A phenylalanine on a helix sits among the hydrophobic side chains of our site. It belongs to a PqqD family chaperone of lasso peptide biosynthesis from Bacillaceae, and facing it is a nanobody. Every structure here is computed rather than measured, as is every verdict on binding.

Here is the target: MIIMSKTELNIDLNTTVSQTPGHIVSDMNGEKVMLSVANGKYYNLGAIGGDIWGYIQKPITIDSLVNNLLTKYEVSKLDCQEQVESFLRVLKKEGLINIE

And here is the starting nanobody: DVQLVESGGGLVQPGGSLRLSCAASGFTSSLGGMGWFRQAPGKEREFIGAIDWSTGNTYYAISERGRFTISRDNSKNTLYLQMNSLRPEDTAVYYCAATKLIFGGFEVEELFAYWGQGTLVTVSS

Here is the predicted structure of the unmutated complex.
């Protein structure tokens, strides 16, 4: 029971994600723009990235995150899951999210 | 099946221009975005730029400053890359890529699910 939480790159539907601290987000013409004070970087999250960022303010499973996105975007669940998981790996590499 | 077909590559002299095209077909749902990457011999594939298909917003790699322009023909699901002031260092295989969801300013190859076979651009006298 101890061990599965140690595999940071093993992302699936049961994985929980949440924001790391130190990032300020503004809405610009329907797209979210982030200043990461922690990273000293500016990020354009866009529309979908901005929605994801909002959904992960509190810990959420990837399954729930994907289901939320499917209410707004016309894409199959499999495609959405695959692309969201890839995006979350990028955010993890940037230090923007926690994965549990 | 989704297919991406690049065209327009070839031999061009330094200082010249070239326009690449990428036709997308086989999408059963909305196309989210398309982009261009390139891979020079012995180097990793690098991002050039992308376009959000729904908004038309373009995103360029910081290193690509003003010589390359991405545009589209939405009615034909076709992406274009206009390359000007070409240099020998621009010699590479140029790849078109597509995704059903585009995630703003995080355009790395892991975020694109569909890839063309590439078109070779050689800049040489």
């Amino acid at each position: 029971m101890i061990i599965m939480s140690k595999t940071e790159l093993n992302i699936d539907l049961n994985t929980t994600v949440s924001q790391t601290p130190g990032h300020i987000v503004s809405d610009m013409n329907g797209e979210k723009v982030m200043l990461s004070v922690a990273n000293g970087k500016y990020y354009n999250l866009g529309a979908i990235g901005g929605d994801i960022w909002g959904y992960i303010q509190k810990p959420i499973t990837i399954d729930s995150l994907v289901n939320n996105l499917l209410t707004k975007y016309e894409v199959s669940k499999l495609d959405c899951q695959e692309q969201v998981e890839s995006f979350l790996r990028v955010l993890k590499k940037e230090g923007l999210i926690n994965i549990e | 099946d989704v297919q991406l077909v690049e065209s327009g590559g070839g031999l061009v002299q330094p200082g010249g221009s070239l326009r690449l095209s990428c036709a997308a077909s086989g999408f059963t749902s909305s196309l989210g975005g398309m982009g261009w990457f390139r891979q020079a011999p012995g180097k990793e594939r690098e991002f050039i730029g992308a376009i959000d298909w729904s908004t038309g917003n373009t995103y360029y790699a910081i290193s690509e400053r003003g010589r390359f322009t991405i545009s589209r023909d939405n009615s034909k699901n076709t992406l274009y890359l206009q390359m000007n002031s070409l240099r020998p260092e621009d010699t590479a295989v140029y790849y078109c890529a597509a995704t059903k969801l585009i995630f703003g300013g995080f355009e790395v190859e892991e975020l694109f699910a569909y890839w063309g076979q590439g078109t070779l651009v050689t800049v040489s006298s």

Numbering is sequential along each chain, with no antibody scheme. That phenylalanine is the target's Phe87, and the nanobody's CDR3 gathers around it while CDR2 faces the target's strands. Mutations are always in the nanobody, and each variant is compared with the current lead, initially the starting design.

We begin with leucine 111 to tyrosine, in CDR3. The leucine rests against the target's helical Ser86, Phe87 and Val90. With the current lead as the baseline, the mutation lowers predicted affinity. No reliable pose emerges, so we can only suspect that the ring is too bulky.

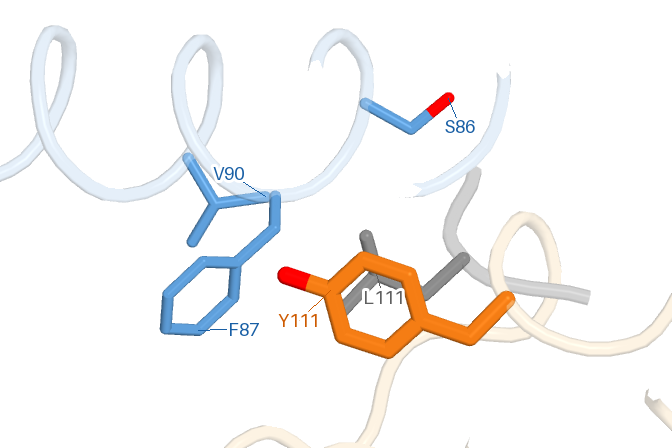
Leucine 111 to tyrosine, with the old side chain gray, the new one orange, and the target's Ser86, Phe87 and Val90 blue. Each close-up shows one of several predicted models, with close polar atoms joined by dashes; the discussion ignores those that don't recur across predictions.

Next is threonine 99 to leucine, also in CDR3, where the threonine hydrogen-bonds to the target's Gln83. The prediction: a large impairment. The variant cannot be placed with confidence, perhaps because leucine is larger and has no hydroxyl to offer the glutamine.

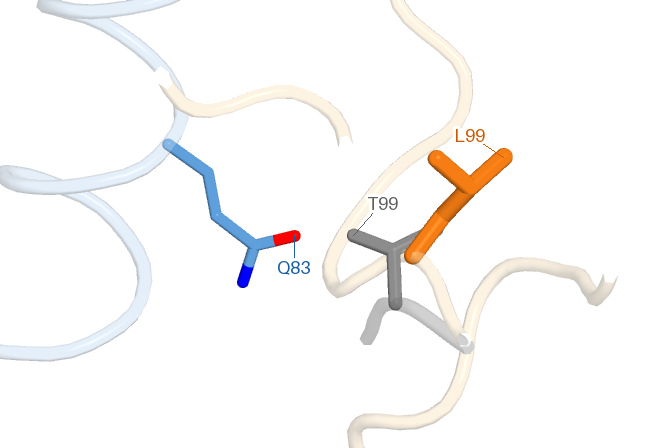
Threonine 99 to leucine, laid onto the earlier design's pose beside the target's Gln83.

Now take glycine 104 to tyrosine. This CDR3 glycine only grazes the target's strand at Asn44, Leu45 and Gly46. The mutation has essentially no effect on predicted binding, so glycine stays. Tyrosine hydrogen-bonds to the target's Glu31 and lies against Asn44 and Gly46, while the binder's Phe106 reaches the target's Glu94. Accommodating the ring may cost what those contacts earn.

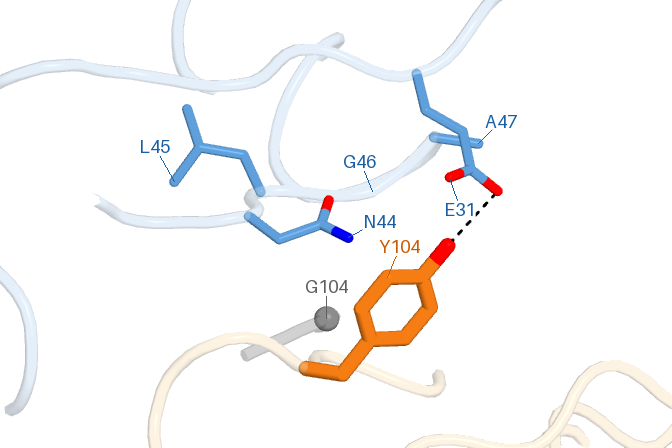
Glycine 104 to tyrosine, with the target's Glu31 and Asn44 through Ala47.

Leucine 111 to alanine shortens the side chain on the target's Ser86, Phe87 and Val90. Computed affinity holds, and the lead is unchanged. Alanine merely brushes the target's Gln83, which suggests that leucine's packing is dispensable here.

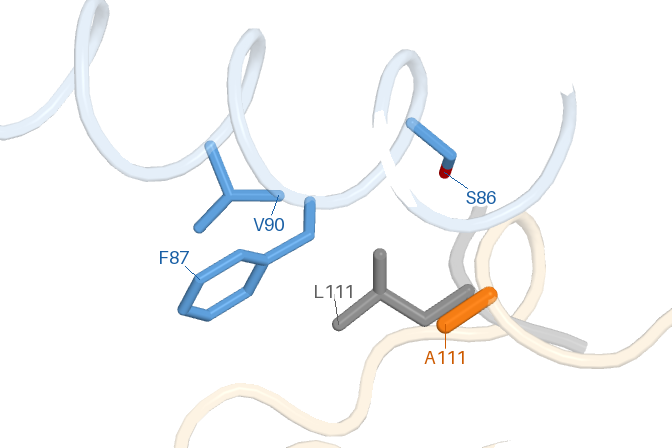
Leucine 111 to alanine, beside the target's Ser86, Phe87 and Val90.

Consider leucine 101 to phenylalanine. This CDR3 leucine nestles among the target's Ile48, Cys80 and Gln83, with a backbone hydrogen bond to the glutamine. Introducing the ring decreases predicted affinity. There is no dependable pose to inspect, but the space may be too tight for it.

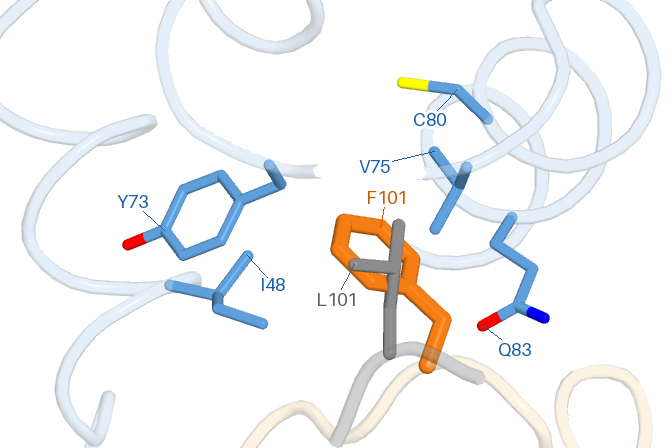
Leucine 101 to phenylalanine, among the target's Ile48, Tyr73, Val75, Cys80 and Gln83.

Next door comes isoleucine 102 to phenylalanine. The isoleucine hardly reaches the target's Ile48. Against the current lead, this raises predicted affinity, and we carry it forward. The ring makes equally little contact, but the binder's Phe103 now meets the target's Val84, so the benefit may come indirectly, through loop shape.

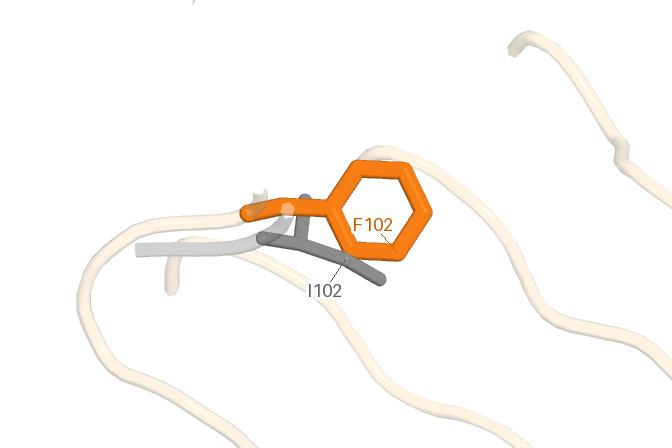
Isoleucine 102 to phenylalanine, with no target residue close enough to draw.

Now lysine 100 to leucine, in CDR3. The lysine lies along the target's Val75 and Asp79, forming a salt bridge with the latter. The prediction: a probable wash, so lysine stays. Leucine touches both neighbors without the bridge, suggesting that the charge adds little.

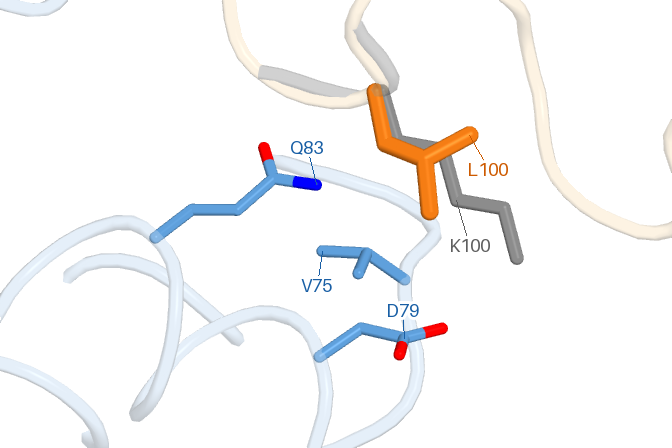
Lysine 100 to leucine, with the target's Val75, Asp79 and Gln83.

What about lysine 100 to tyrosine, starting from those same contacts? It makes no appreciable difference to modelled binding, and the lead stands. Tyrosine covers the target's Val75 and Asp79 and makes a backbone hydrogen bond to Gln83. Meanwhile, the binder's Leu101 and Phe103 lose the target's Tyr73 and Val84, respectively, so gains and losses may cancel.

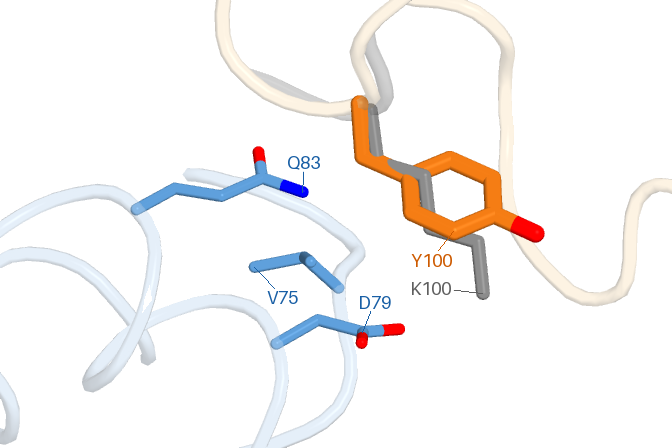
Lysine 100 to tyrosine, with the target's Val75, Asp79 and Gln83.

The next variant pairs serine 29 to glutamate with leucine 111 to serine. Ser29, in CDR1, skims the target's Glu74, while the leucine contacts its Ser86, Phe87 and Val90. As a result of the pair, predicted affinity decreases sharply, and the pose is uncertain. Glutamate might repel Glu74, or serine might suit the hydrophobic patch poorly, but we cannot separate their effects.

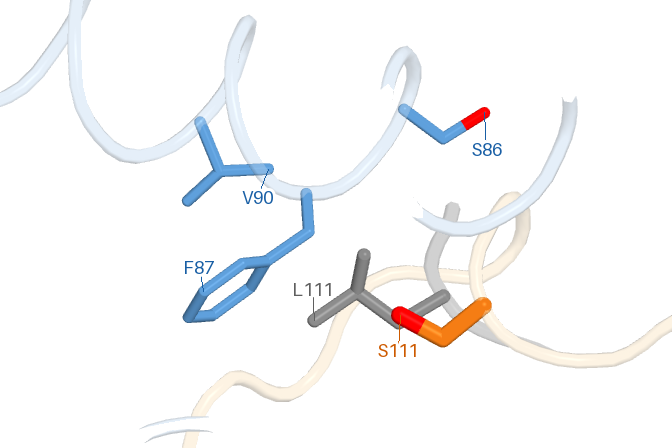
Leucine 111 to serine, beside the target's Ser86, Phe87 and Val90.

Leucine 111 to glycine removes the side chain from that same patch altogether. Introducing glycine decreases expected affinity and leaves no trustworthy pose. Since alanine is tolerated, extra backbone flexibility is a likelier cause than lost packing alone.

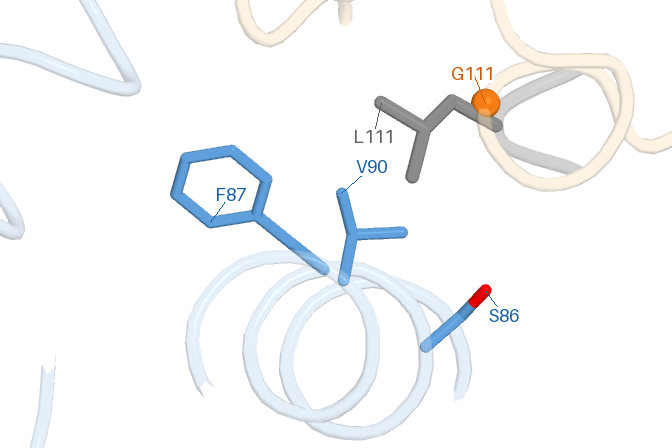
Leucine 111 to glycine, beside the target's Ser86, Phe87 and Val90.

We turn to phenylalanine 103 to methionine. This CDR3 ring sits among the target's helical Ile48, Ile52, Gln83, Val84 and Phe87. The mutation keeps predicted affinity at baseline, so we retain phenylalanine. Methionine preserves those contacts and adds a backbone-to-backbone hydrogen bond with the target's Gly49, while the binder's Leu111 gains a backbone bond to the target's Gln83. Its flexible chain probably molds to the same space.

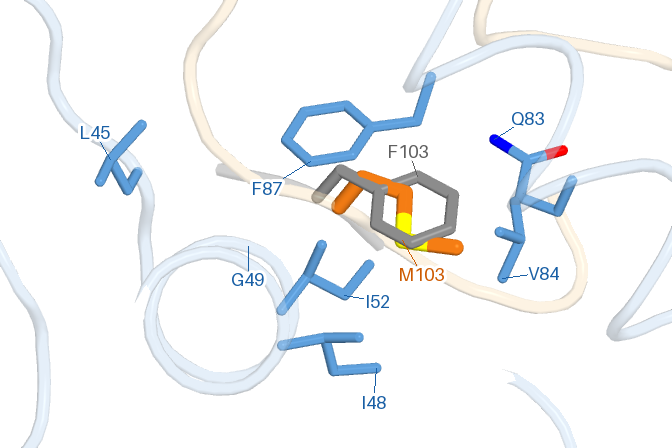
Phenylalanine 103 to methionine, among target residues including Ile48, Gly49, Ile52 and Phe87.

Then comes glycine 104 to proline, where glycine lightly touches the target's Asn44, Leu45 and Gly46. The prediction: an improvement, which becomes the current lead. Proline settles on the target's Gly46, and the binder's Phe103 gains contact with the target's Gly49. In CDR2, Asn57 loses its hydrogen bond to the target's Glu31, and Tyr59 leaves the target's Asn44. Proline's ring may hold the loop in a suitable shape, outweighing those losses.

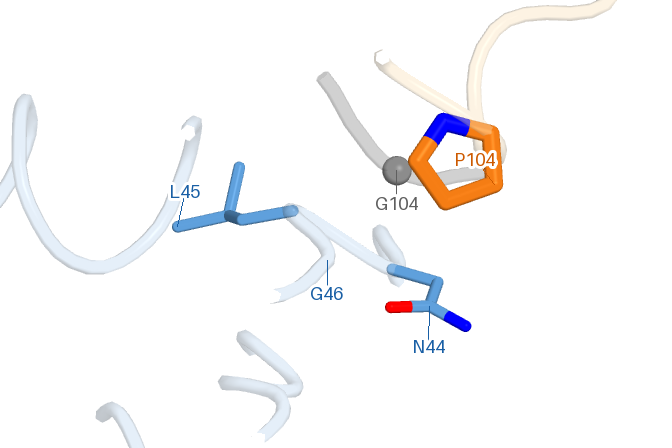
Glycine 104 to proline, against the target's Asn44, Leu45 and Gly46.

Take phenylalanine 103 to tryptophan, with the old ring now against the target's Ile48, Gly49, Ile52 and Phe87. This greatly weakens predicted binding. No convincing pose is found, and the larger indole plausibly overfills the pocket.

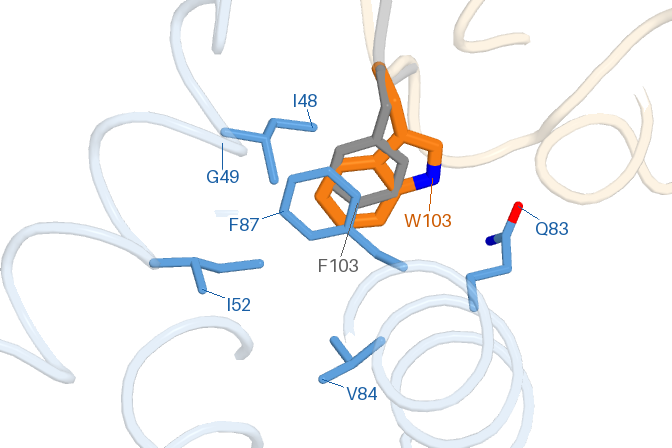
Phenylalanine 103 to tryptophan, among target residues including Ile48, Gly49, Ile52 and Phe87.

Leucine 111 to phenylalanine returns us to the target's Ser86, Phe87 and Val90. As a result of this mutation, computed affinity falls steeply. Yet the ring keeps the same partners. Elsewhere, the binder's Leu101 gains the target's Tyr73 and Val75, its Phe103 gains Gln83, and its Lys100 loses Val75. These contacts do not explain the drop, although the tyrosine variant also suggests that aromatic rings fit badly here.

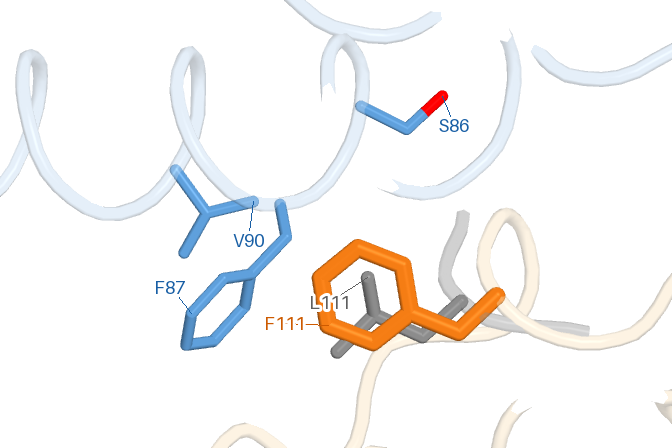
Leucine 111 to phenylalanine, beside the target's Ser86, Phe87 and Val90.

Now phenylalanine 103 to leucine, again replacing the ring amid the target's Ile48, Gly49, Ile52 and Phe87. Introducing leucine decreases predicted affinity greatly, with the pose unresolved. Perhaps this shorter, branched side chain cannot reach where phenylalanine and methionine can.

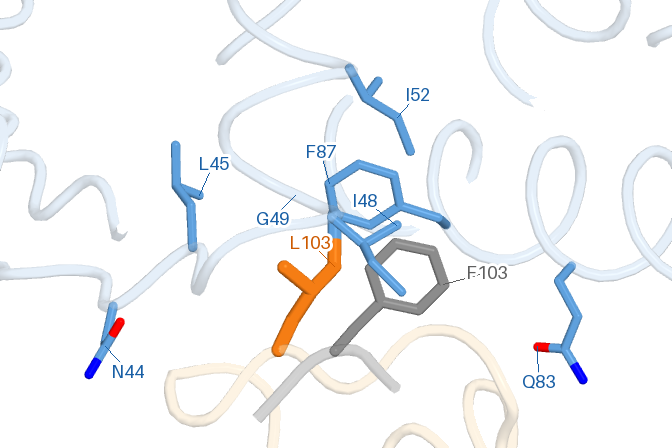
Phenylalanine 103 to leucine, among target residues including Ile48, Gly49, Ile52 and Phe87.

Further along CDR3 is valine 108 to serine. The valine leans on the target's Val90. Relative to the current lead, the mutation raises predicted affinity, and we keep it. Serine scarcely contacts Val90, and the binder's Glu110 now lies against it instead. A smaller, polar residue may let this stretch of loop settle differently.

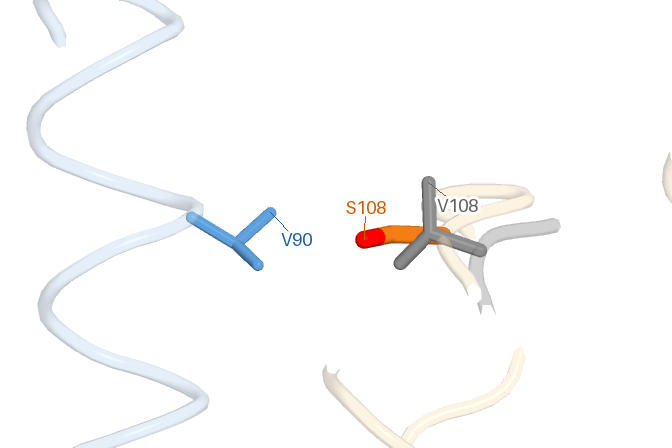
Valine 108 to serine, beside the target's Val90.

Now we combine asparagine 57 to lysine with lysine 100 to tyrosine. The CDR2 asparagine only grazes the target's Glu31, while Lys100 rests on the target's Asp79, with a salt bridge to it and a backbone hydrogen bond to Gln83. The prediction: an improvement, and both are kept. Lys57 forms a salt bridge with Glu31, and Tyr100 covers the target's Val75 and Asp79, retaining the backbone bond. Tyrosine alone is neutral in an earlier lead, which points toward the new bridge, but Lys57 is never tested alone, so the gain belongs to the pair.

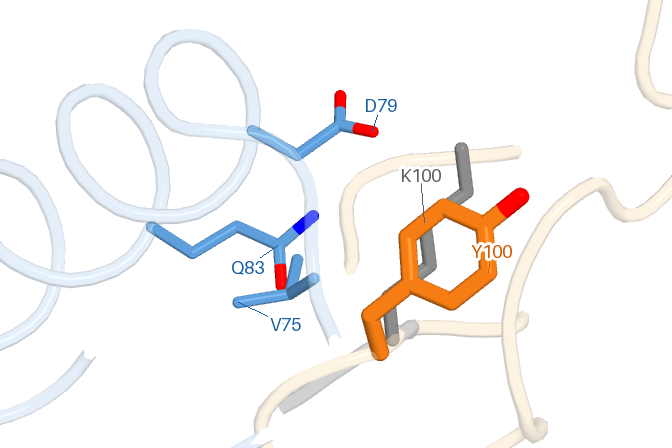
Lysine 100 to tyrosine in the paired variant, with the target's Val75, Asp79 and Gln83.

That variant is the overall best, predicted to bind far better than the start. It carries Lys57, Tyr100, Phe102, Pro104 and Ser108.

Here is its sequence: DVQLVESGGGLVQPGGSLRLSCAASGFTSSLGGMGWFRQAPGKEREFIGAIDWSTGKTYYAISERGRFTISRDNSKNTLYLQMNSLRPEDTAVYYCAATYLFFPGFESEELFAYWGQGTLVTVSS

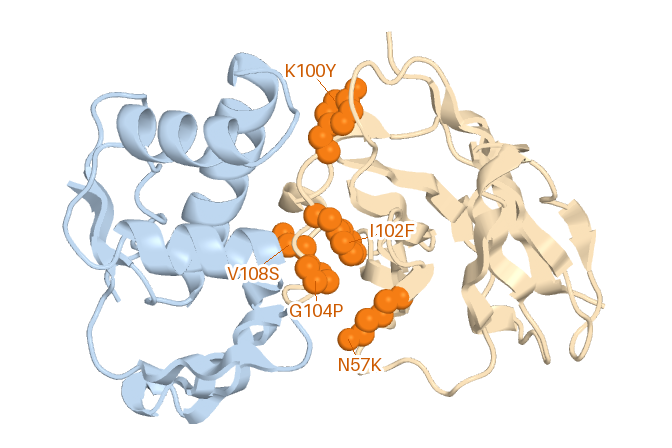
The final complex, with the target pale blue, the binder pale orange, and side chains that differ from the start as orange spheres.

So what does this target want? The predictions favor a hydrophobic CDR3 fitted closely to its helices. That means leucine at 101, phenylalanine or methionine at 103, and leucine or alanine at 111. The binder's Phe106, never varied, spans the target's Tyr43, Leu45, Phe87, Val90 and Leu91. Phenylalanine at 102, proline at 104 and serine at 108 appear to help by shaping the loop.

Around that core, the predictions favor polar partners: Thr99 for the target's Gln83, and Lys57 and Tyr59 for its Glu31. The binder's Glu110 also forms modelled salt bridges with the target's Arg89 and Lys93, while position 100 accepts lysine, leucine or tyrosine. The changes to avoid are leucine at 99, phenylalanine at 101, tryptophan or leucine at 103, and aromatic rings or glycine at 111. In these models, a hydrophobic side chain also needs the shape to fit.